# A two-helix minibinder against archaeal ribonuclease P protein component 1

Our starting design is a 65-residue minibinder that lays two helices across a patch of strands and an adjoining helix on its target, ribonuclease P protein component 1 from Archaea. Every structure and binding effect here is predicted by computer, and none is measured in the laboratory.

Target sequence: MISEKNIVQHELIGLEVEVLECTDASKKGLQGTVIDETQSTLILSDTKGESKRIPKAECTFRFSLKGDKIYVLGTLLVGRSADRTKKRLKKW

Starting binder: PSEQEMDESAISAYSAFLHKSDKRHDELKRQGKTEEAERYFSGAAKFANAVFEAVIKAPQELANQ

Modelled complex:
């Protein structure tokens, strides 16, 4: 289903995420569910229900779904979801 | 090999490396070496990030020359 091969092209909303590394050390270790994203950030809802804005390009993420763990450099996630999901099709 | 095949291989290797590094980090934490575990994983992640960026940037740099 979701894997390293397709996560860049996949809708991220609903995935569990952890920030494993970030240039802003206060972001390291944040966990939650992706509730939204912008071109340059992920918005996650933490276990307390608070929204956290995480810069994509400055962090390393671990996404989880159904026990699968995928480690992704956030630079690859820059761009709006619709643009990422169509990237291969437009480059045909 | 296409750029897509190169990117997918690099992404897979990156994820596999960090998965092993995360596992080793957890082992160090179980030994009570929490600060060493954090330094180990931070170093591993920085290394993996640098290698991954070099692999995906090299074809673009050649194309731009």
């Amino acid at each position: 289903m979701i894997s390293e091969k397709n996560i860049v092209q996949h809708e991220l909303i609903g995935l569990e995420v952890e920030v494993l590394e970030c240039t802003d050390a206060s972001k390291k270790g944040l966990q939650g569910t992706v509730i939204d994203e912008t071109q340059s950030t992920l918005i996650l809802s933490d276990t307390k229900g608070e929204s956290k804005r995480i810069p994509k390009a400055e962090c390393t993420f671990r996404f989880s779904l159904k026990g699968d763990k995928i480690y992704v450099l956030g630079t690859l996630l820059v761009g709006r979801s619709a643009d990422r999901t169509k990237k291969r099709l437009k480059k045909w | 090999p296409s750029e897509q095949e190169m990117d997918e291989s690099a992404i897979s290797a990156y994820s596999a490396f960090l998965h092993k590094s995360d596992k080793r980090h957890d082992e160090l934490k179980r030994q009570g070496k929490t600060e060493e575990a954090e330094r180990y994983f931070s170093g591993a992640a920085k290394f993996a990030n640098a290698v991954f960026e070099a692999v995906i940037k090299a074809p673009q740099e050649l194309a731009n020359q």

Let's walk along the binder's first helix. E8 rests against target K5, and I11 against target E4 and L76. Y14 lies over target Y71, V72 and L73 and hydrogen-bonds to T60. Then binder S15, L18, H19 and D22 gather around target Y71, with D22 also forming a salt bridge to target R62.

On the second helix, F41 meets target L20 and A45 meets target E21, while N49, F52 and E53 all lean on target L73. Each round compares a variant with the best design so far, the incumbent.

## Round 1: F52S

F52S underperforms the starting design in silico. The phenylalanine, on the second helix, covers target L73 and L76; with serine, the binder has no reliable predicted placement. A small polar side chain is probably a poor partner for those leucines, and we keep F52.

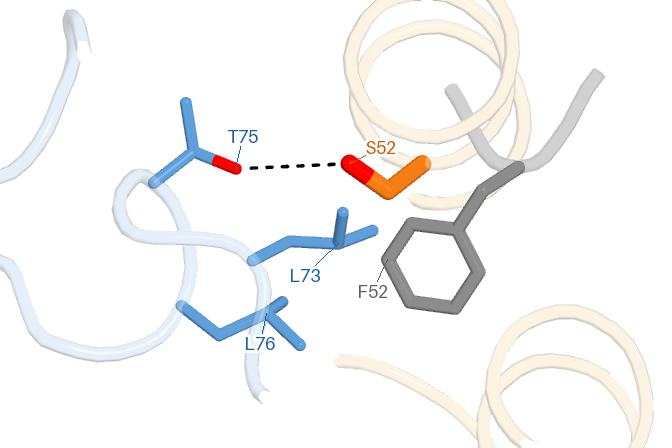
F52S beside target L73, T75 and L76, with the old side chain in gray, the new one in orange and target residues in blue. The close-ups each come from a single predicted structure, whose polar contacts are dashed; a bond that most other predictions lack is treated as absent in the text.

## Round 2: I56M

With I56M, predicted binding is about the same. One turn further along the second helix, the isoleucine only grazes target L76, and methionine finds no lasting contact. Binder N49 also loses its hydrogen bond to target T60, at no evident cost. The incumbent stays.

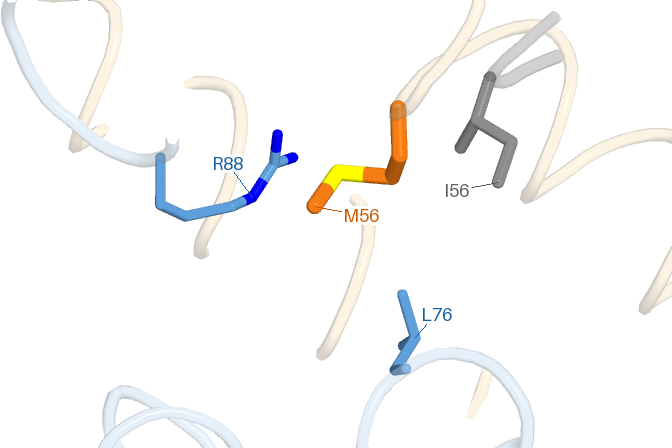
I56M with target L76 and R88.

## Round 3: S15M

S15M gives weaker predicted binding. This first-helix serine tucks against target E4 and Y71 and hydrogen-bonds to the Y71 backbone. The methionine variant cannot be placed with confidence, plausibly because a longer side chain with no hydroxyl fits badly so near the strand. S15 remains.

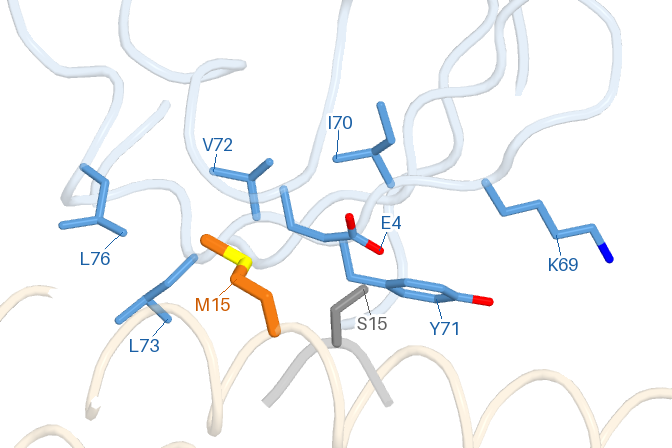
S15M with target E4, the stretch from K69 to L73, and L76.

## Round 4: Y14W+N49L

The pair Y14W+N49L underperforms in silico and is set aside. From separate helices, both original residues touch target L73 and hydrogen-bond to target T60. The replacements remove the hydroxyl and the amide, and the binding arrangement becomes uncertain. This round alone cannot tell us which substitution is responsible.

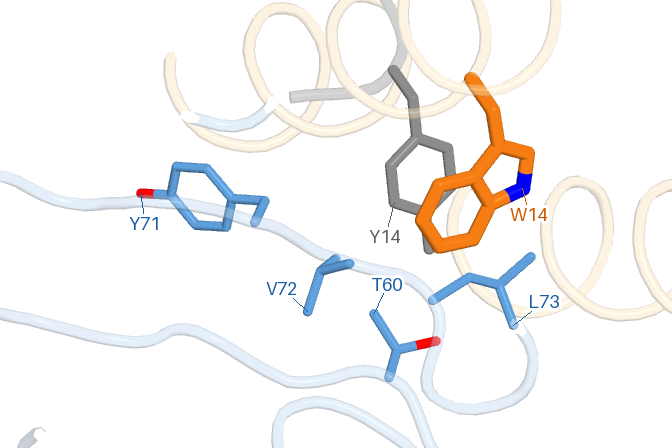
Y14W with target T60, Y71, V72 and L73.

## Round 5: Y14W

Y14W alone also weakens predicted binding. Again no dependable complex emerges, so tryptophan is enough to do harm even with binder N49 intact. Tyrosine seems to have the shape to lie along target Y71 to L73 while offering its hydroxyl to T60, which the bulkier ring cannot copy. We keep Y14.

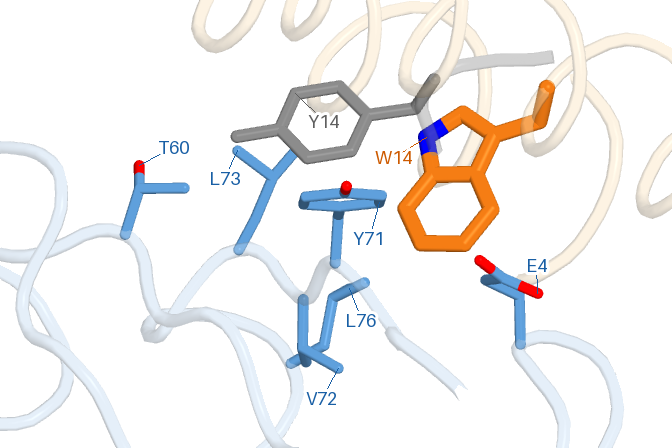
Y14W among target E4, T60, Y71, V72, L73 and L76.

## Round 6: F52M

F52M outperforms the starting design in silico and becomes the incumbent. Phenylalanine reaches target L73 and L76, whereas methionine touches only L73, so the contacts do not explain the gain. Perhaps a flexible chain fits more comfortably while keeping the hydrophobic character that serine lacks.

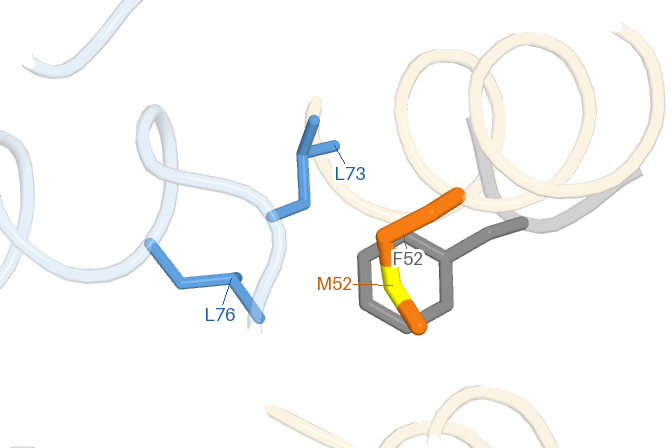
F52M beside target L73 and L76.

## Round 7: I11Q+P59L

Predicted binding is stronger with I11Q+P59L, and both join F52M in the incumbent. On the first helix, position 11 trades contact with target E4 and L76 for a hydrogen bond to the backbone of target Y71, and the binder shifts its seat.

Position 59 has no stable target contact before or after, though replacing proline may steady the second helix. Because the substitutions arrive together, we cannot credit either alone.

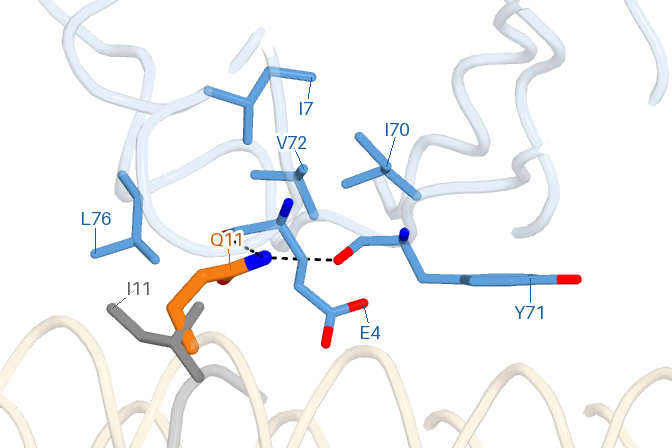
I11Q with target E4, I7, I70, Y71, V72 and L76.

## Round 8: Q11N+S15Y

Q11N+S15Y underperforms the new incumbent in silico by a wide margin. Binder Q11 and S15 both hydrogen-bond to the backbone of target Y71, and the variant has no trustworthy placement. Asparagine may be too short to reach, tyrosine too large to fit, or both. Neither is kept.

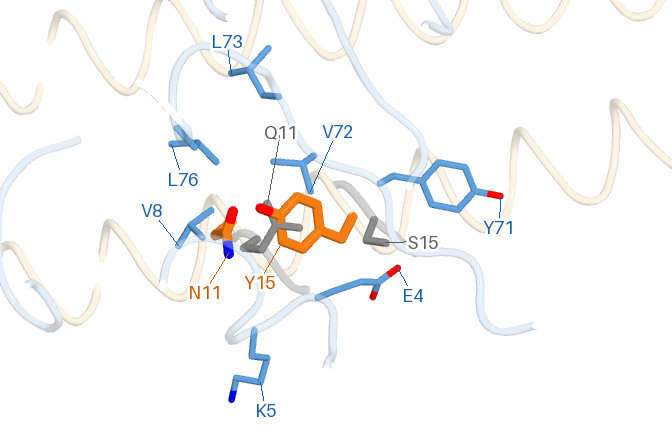
Q11N+S15Y with target residues including E4, K5, Y71 and L76.

## Round 9: N64D

N64D leaves predicted binding essentially unchanged. Near the end of the second helix, neither asparagine nor aspartate holds a contact with the target, so the added charge presumably has little to act on. N64 stays.

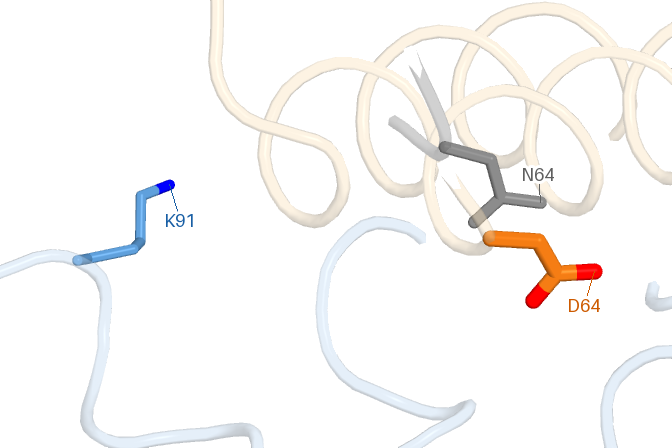
N64D with target K91.

## Round 10: Q11D+E53D

With Q11D+E53D, predicted binding is much weaker. In the incumbent, Q11 bonds to the backbone of target Y71, while E53 touches target L73 and T75 and hydrogen-bonds to T75. The variant's position on the target is unresolved. Both side chains get shorter, and aspartate cannot donate a hydrogen bond as glutamine can, so either change could be at fault. We drop both.

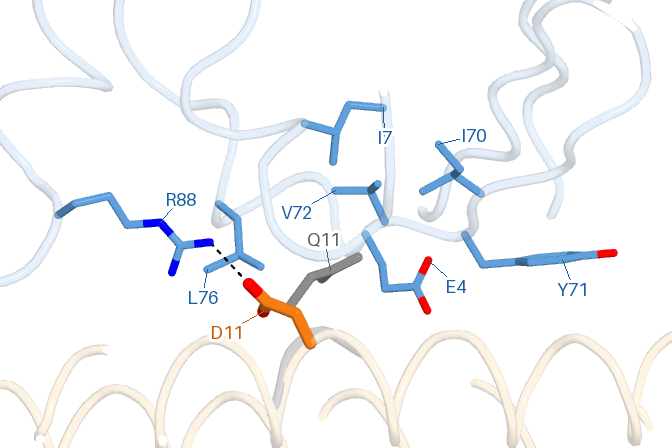
Q11D with target residues including E4, I70, Y71 and R88.

## Round 11: Y14P+N49L

Y14P+N49L underperforms heavily in silico, and the incumbent stands. The side chains that hydrogen-bond to target T60 and flank L73 are both replaced, and no convincing complex is predicted. Proline removes the aromatic ring and probably distorts the first helix as well, although its share of the loss is not isolated.

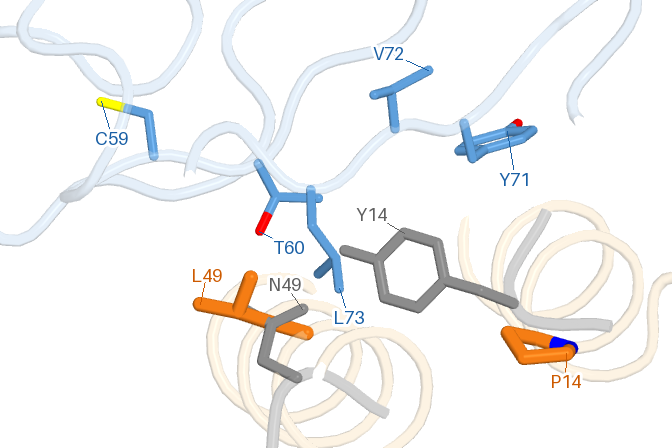
Y14P+N49L with target C59, T60, Y71, V72 and L73.

## Round 12: L18V+D22L

L18V+D22L makes predicted binding far weaker and is discarded. Both original first-helix residues press against target Y71, and D22 adds a hydrogen bond to it and the salt bridge to target R62. The variant cannot be reliably positioned. Leucine can make neither polar interaction, while valine is shorter than leucine and less suited to a helix, so both may contribute.

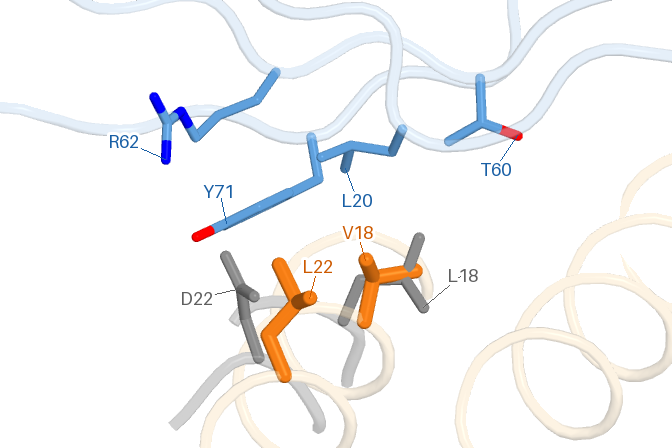
L18V+D22L with target L20, T60, R62 and Y71.

## Round 13: H19I

Predicted binding is much weaker with H19I. Yet isoleucine touches target Y71 as histidine does, and binder D22 even gains a salt bridge to target K69. The contacts do not account for this result. Histidine's flat, polar ring may suit this spot better than an aliphatic chain, and we retain it.

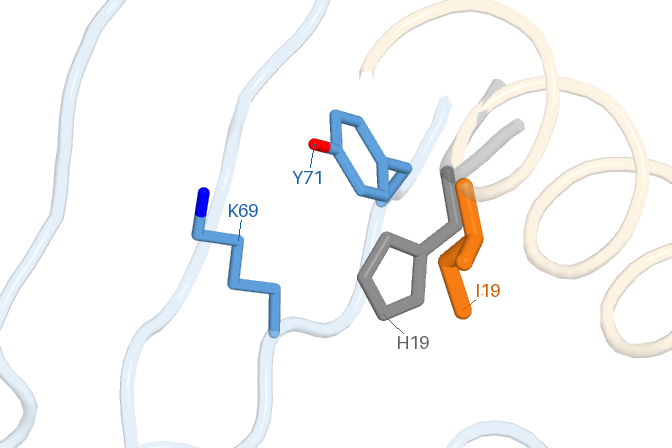
H19I beside target K69 and Y71.

## Round 14: L18F

L18F underperforms sharply in silico. Phenylalanine still meets target Y71, but its neighbors rearrange. Binder Y14 settles against target T60, and binder H19 touches target K69 and bonds to its backbone, while binder S15 and D22 lose their close fit against Y71. The larger ring may disturb the cluster around Y71 more than the new contacts repay. L18 stays.

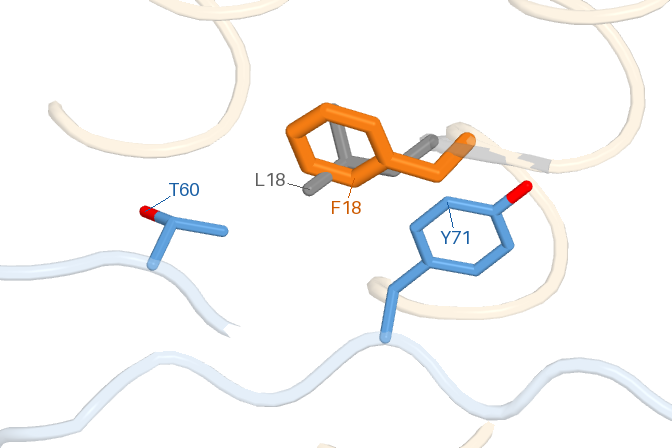
L18F beside target T60 and Y71.

## Round 15: Y14Q+H19M

For Y14Q+H19M, predicted binding is far weaker, and neither is carried forward. Of the tyrosine's partners, glutamine keeps only target L73; methionine, like histidine, touches target Y71.

The binder also moves, bringing its L18 and A48 against target L73 and its M52 against target L76. Meanwhile Q11 loses its bond to the target Y71 backbone, S15 its snug contact with that residue, and N49 its bond to target T60. The new hydrophobic contacts apparently do not compensate, though we cannot divide the loss between the substitutions.

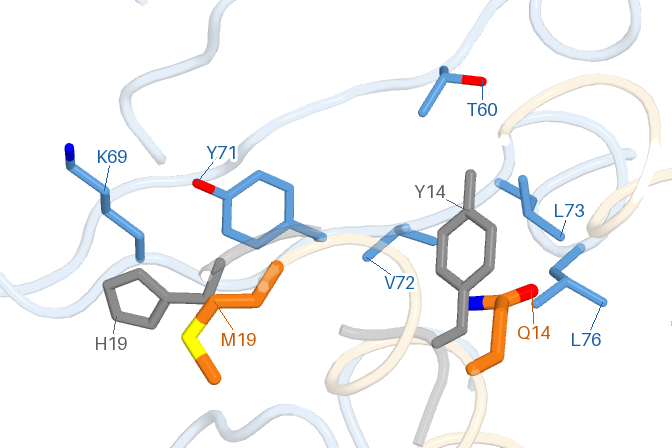
Y14Q+H19M with target T60, K69, Y71, V72, L73 and L76.

## Round 16: D7L

D7L outperforms the incumbent in silico by a large margin and is carried forward. Early in the first helix, the aspartate has no persistent target contact, whereas leucine nestles against target L76 and W92. Binder E3 and A63 also pick up target L89. A reasonable reading is that a hydrophobic side chain here helps gather the target's C-terminal loop against both helices, extending the interface.

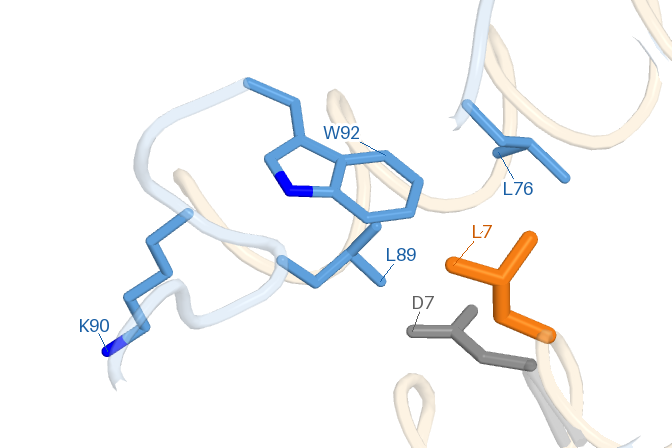
D7L with target L76, L89, K90 and W92.

## Round 17: N64L

N64L performs on a par with the incumbent in silico. Position 64 now touches target K90, and it does so as either asparagine or leucine. This peripheral contact seems indifferent to the swap, so we keep N64.

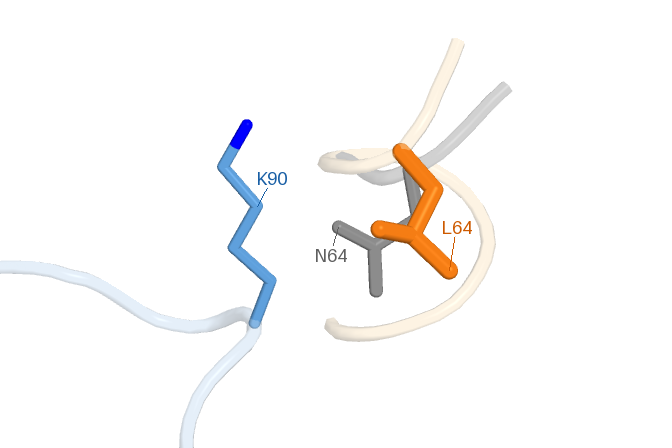
N64L beside target K90.

## Round 18: M52W

M52W weakens predicted binding and is not adopted. Methionine sits against target L73, which tryptophan only brushes. Binder Q4 gains a hydrogen bond to target Q9, and binder Q11 gains contact with target V72 and L76. However, binder E3 leaves target L89, and binder L7 and I56 leave target W92. The bulky ring may alter the fit enough to loosen the target's C-terminal loop.

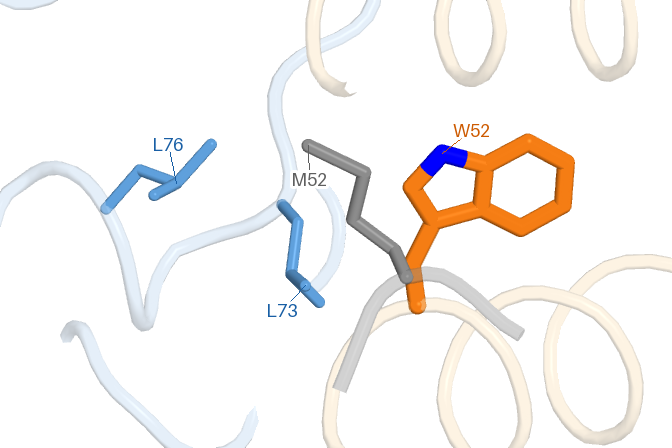
M52W beside target L73 and L76.

## What this target wants from a binder

The best design of the series is D7L+I11Q+F52M+P59L, from round 16, and its predicted binding is far stronger than that of the starting design.

Final binder: PSEQEMLESAQSAYSAFLHKSDKRHDELKRQGKTEEAERYFSGAAKFANAVMEAVIKALQELANQ

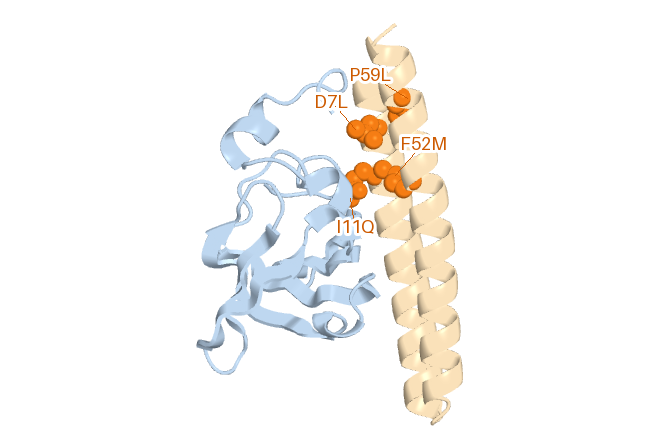
The whole final complex, with the target in pale blue, the binder in pale orange and the side chains of D7L+I11Q+F52M+P59L as orange spheres.

The predictions favor a close fit around target Y71 and its strand. On the binder, that means tyrosine at 14 to cover the strand and reach target T60, a small serine at 15 to bond to the backbone, leucine at 18 and histidine at 19. Glutamine at 11, aspartate at 22 and glutamate at 53 supply polar partners for the target's Y71 backbone, R62 and T75 respectively, though their evidence comes only from paired substitutions.

They also favor medium-sized hydrophobic side chains beside that core: methionine at binder 52 against target L73, and above all leucine at binder 7 against target L76 and W92. In the final model, binder I56 and Q60 also meet W92, and binder E3, Q4, L59 and A63 engage target L89.

What the predictions discourage is extra bulk at binder 14, 15 or 18, isoleucine at 19, and either a tiny polar residue or an oversized ring at 52. Position 64 tolerates the changes tried, as does 56 in the starting design. Finally, extra contacts alone do not promise stronger predicted binding: the favored design extends the interface while preserving the fit around target Y71.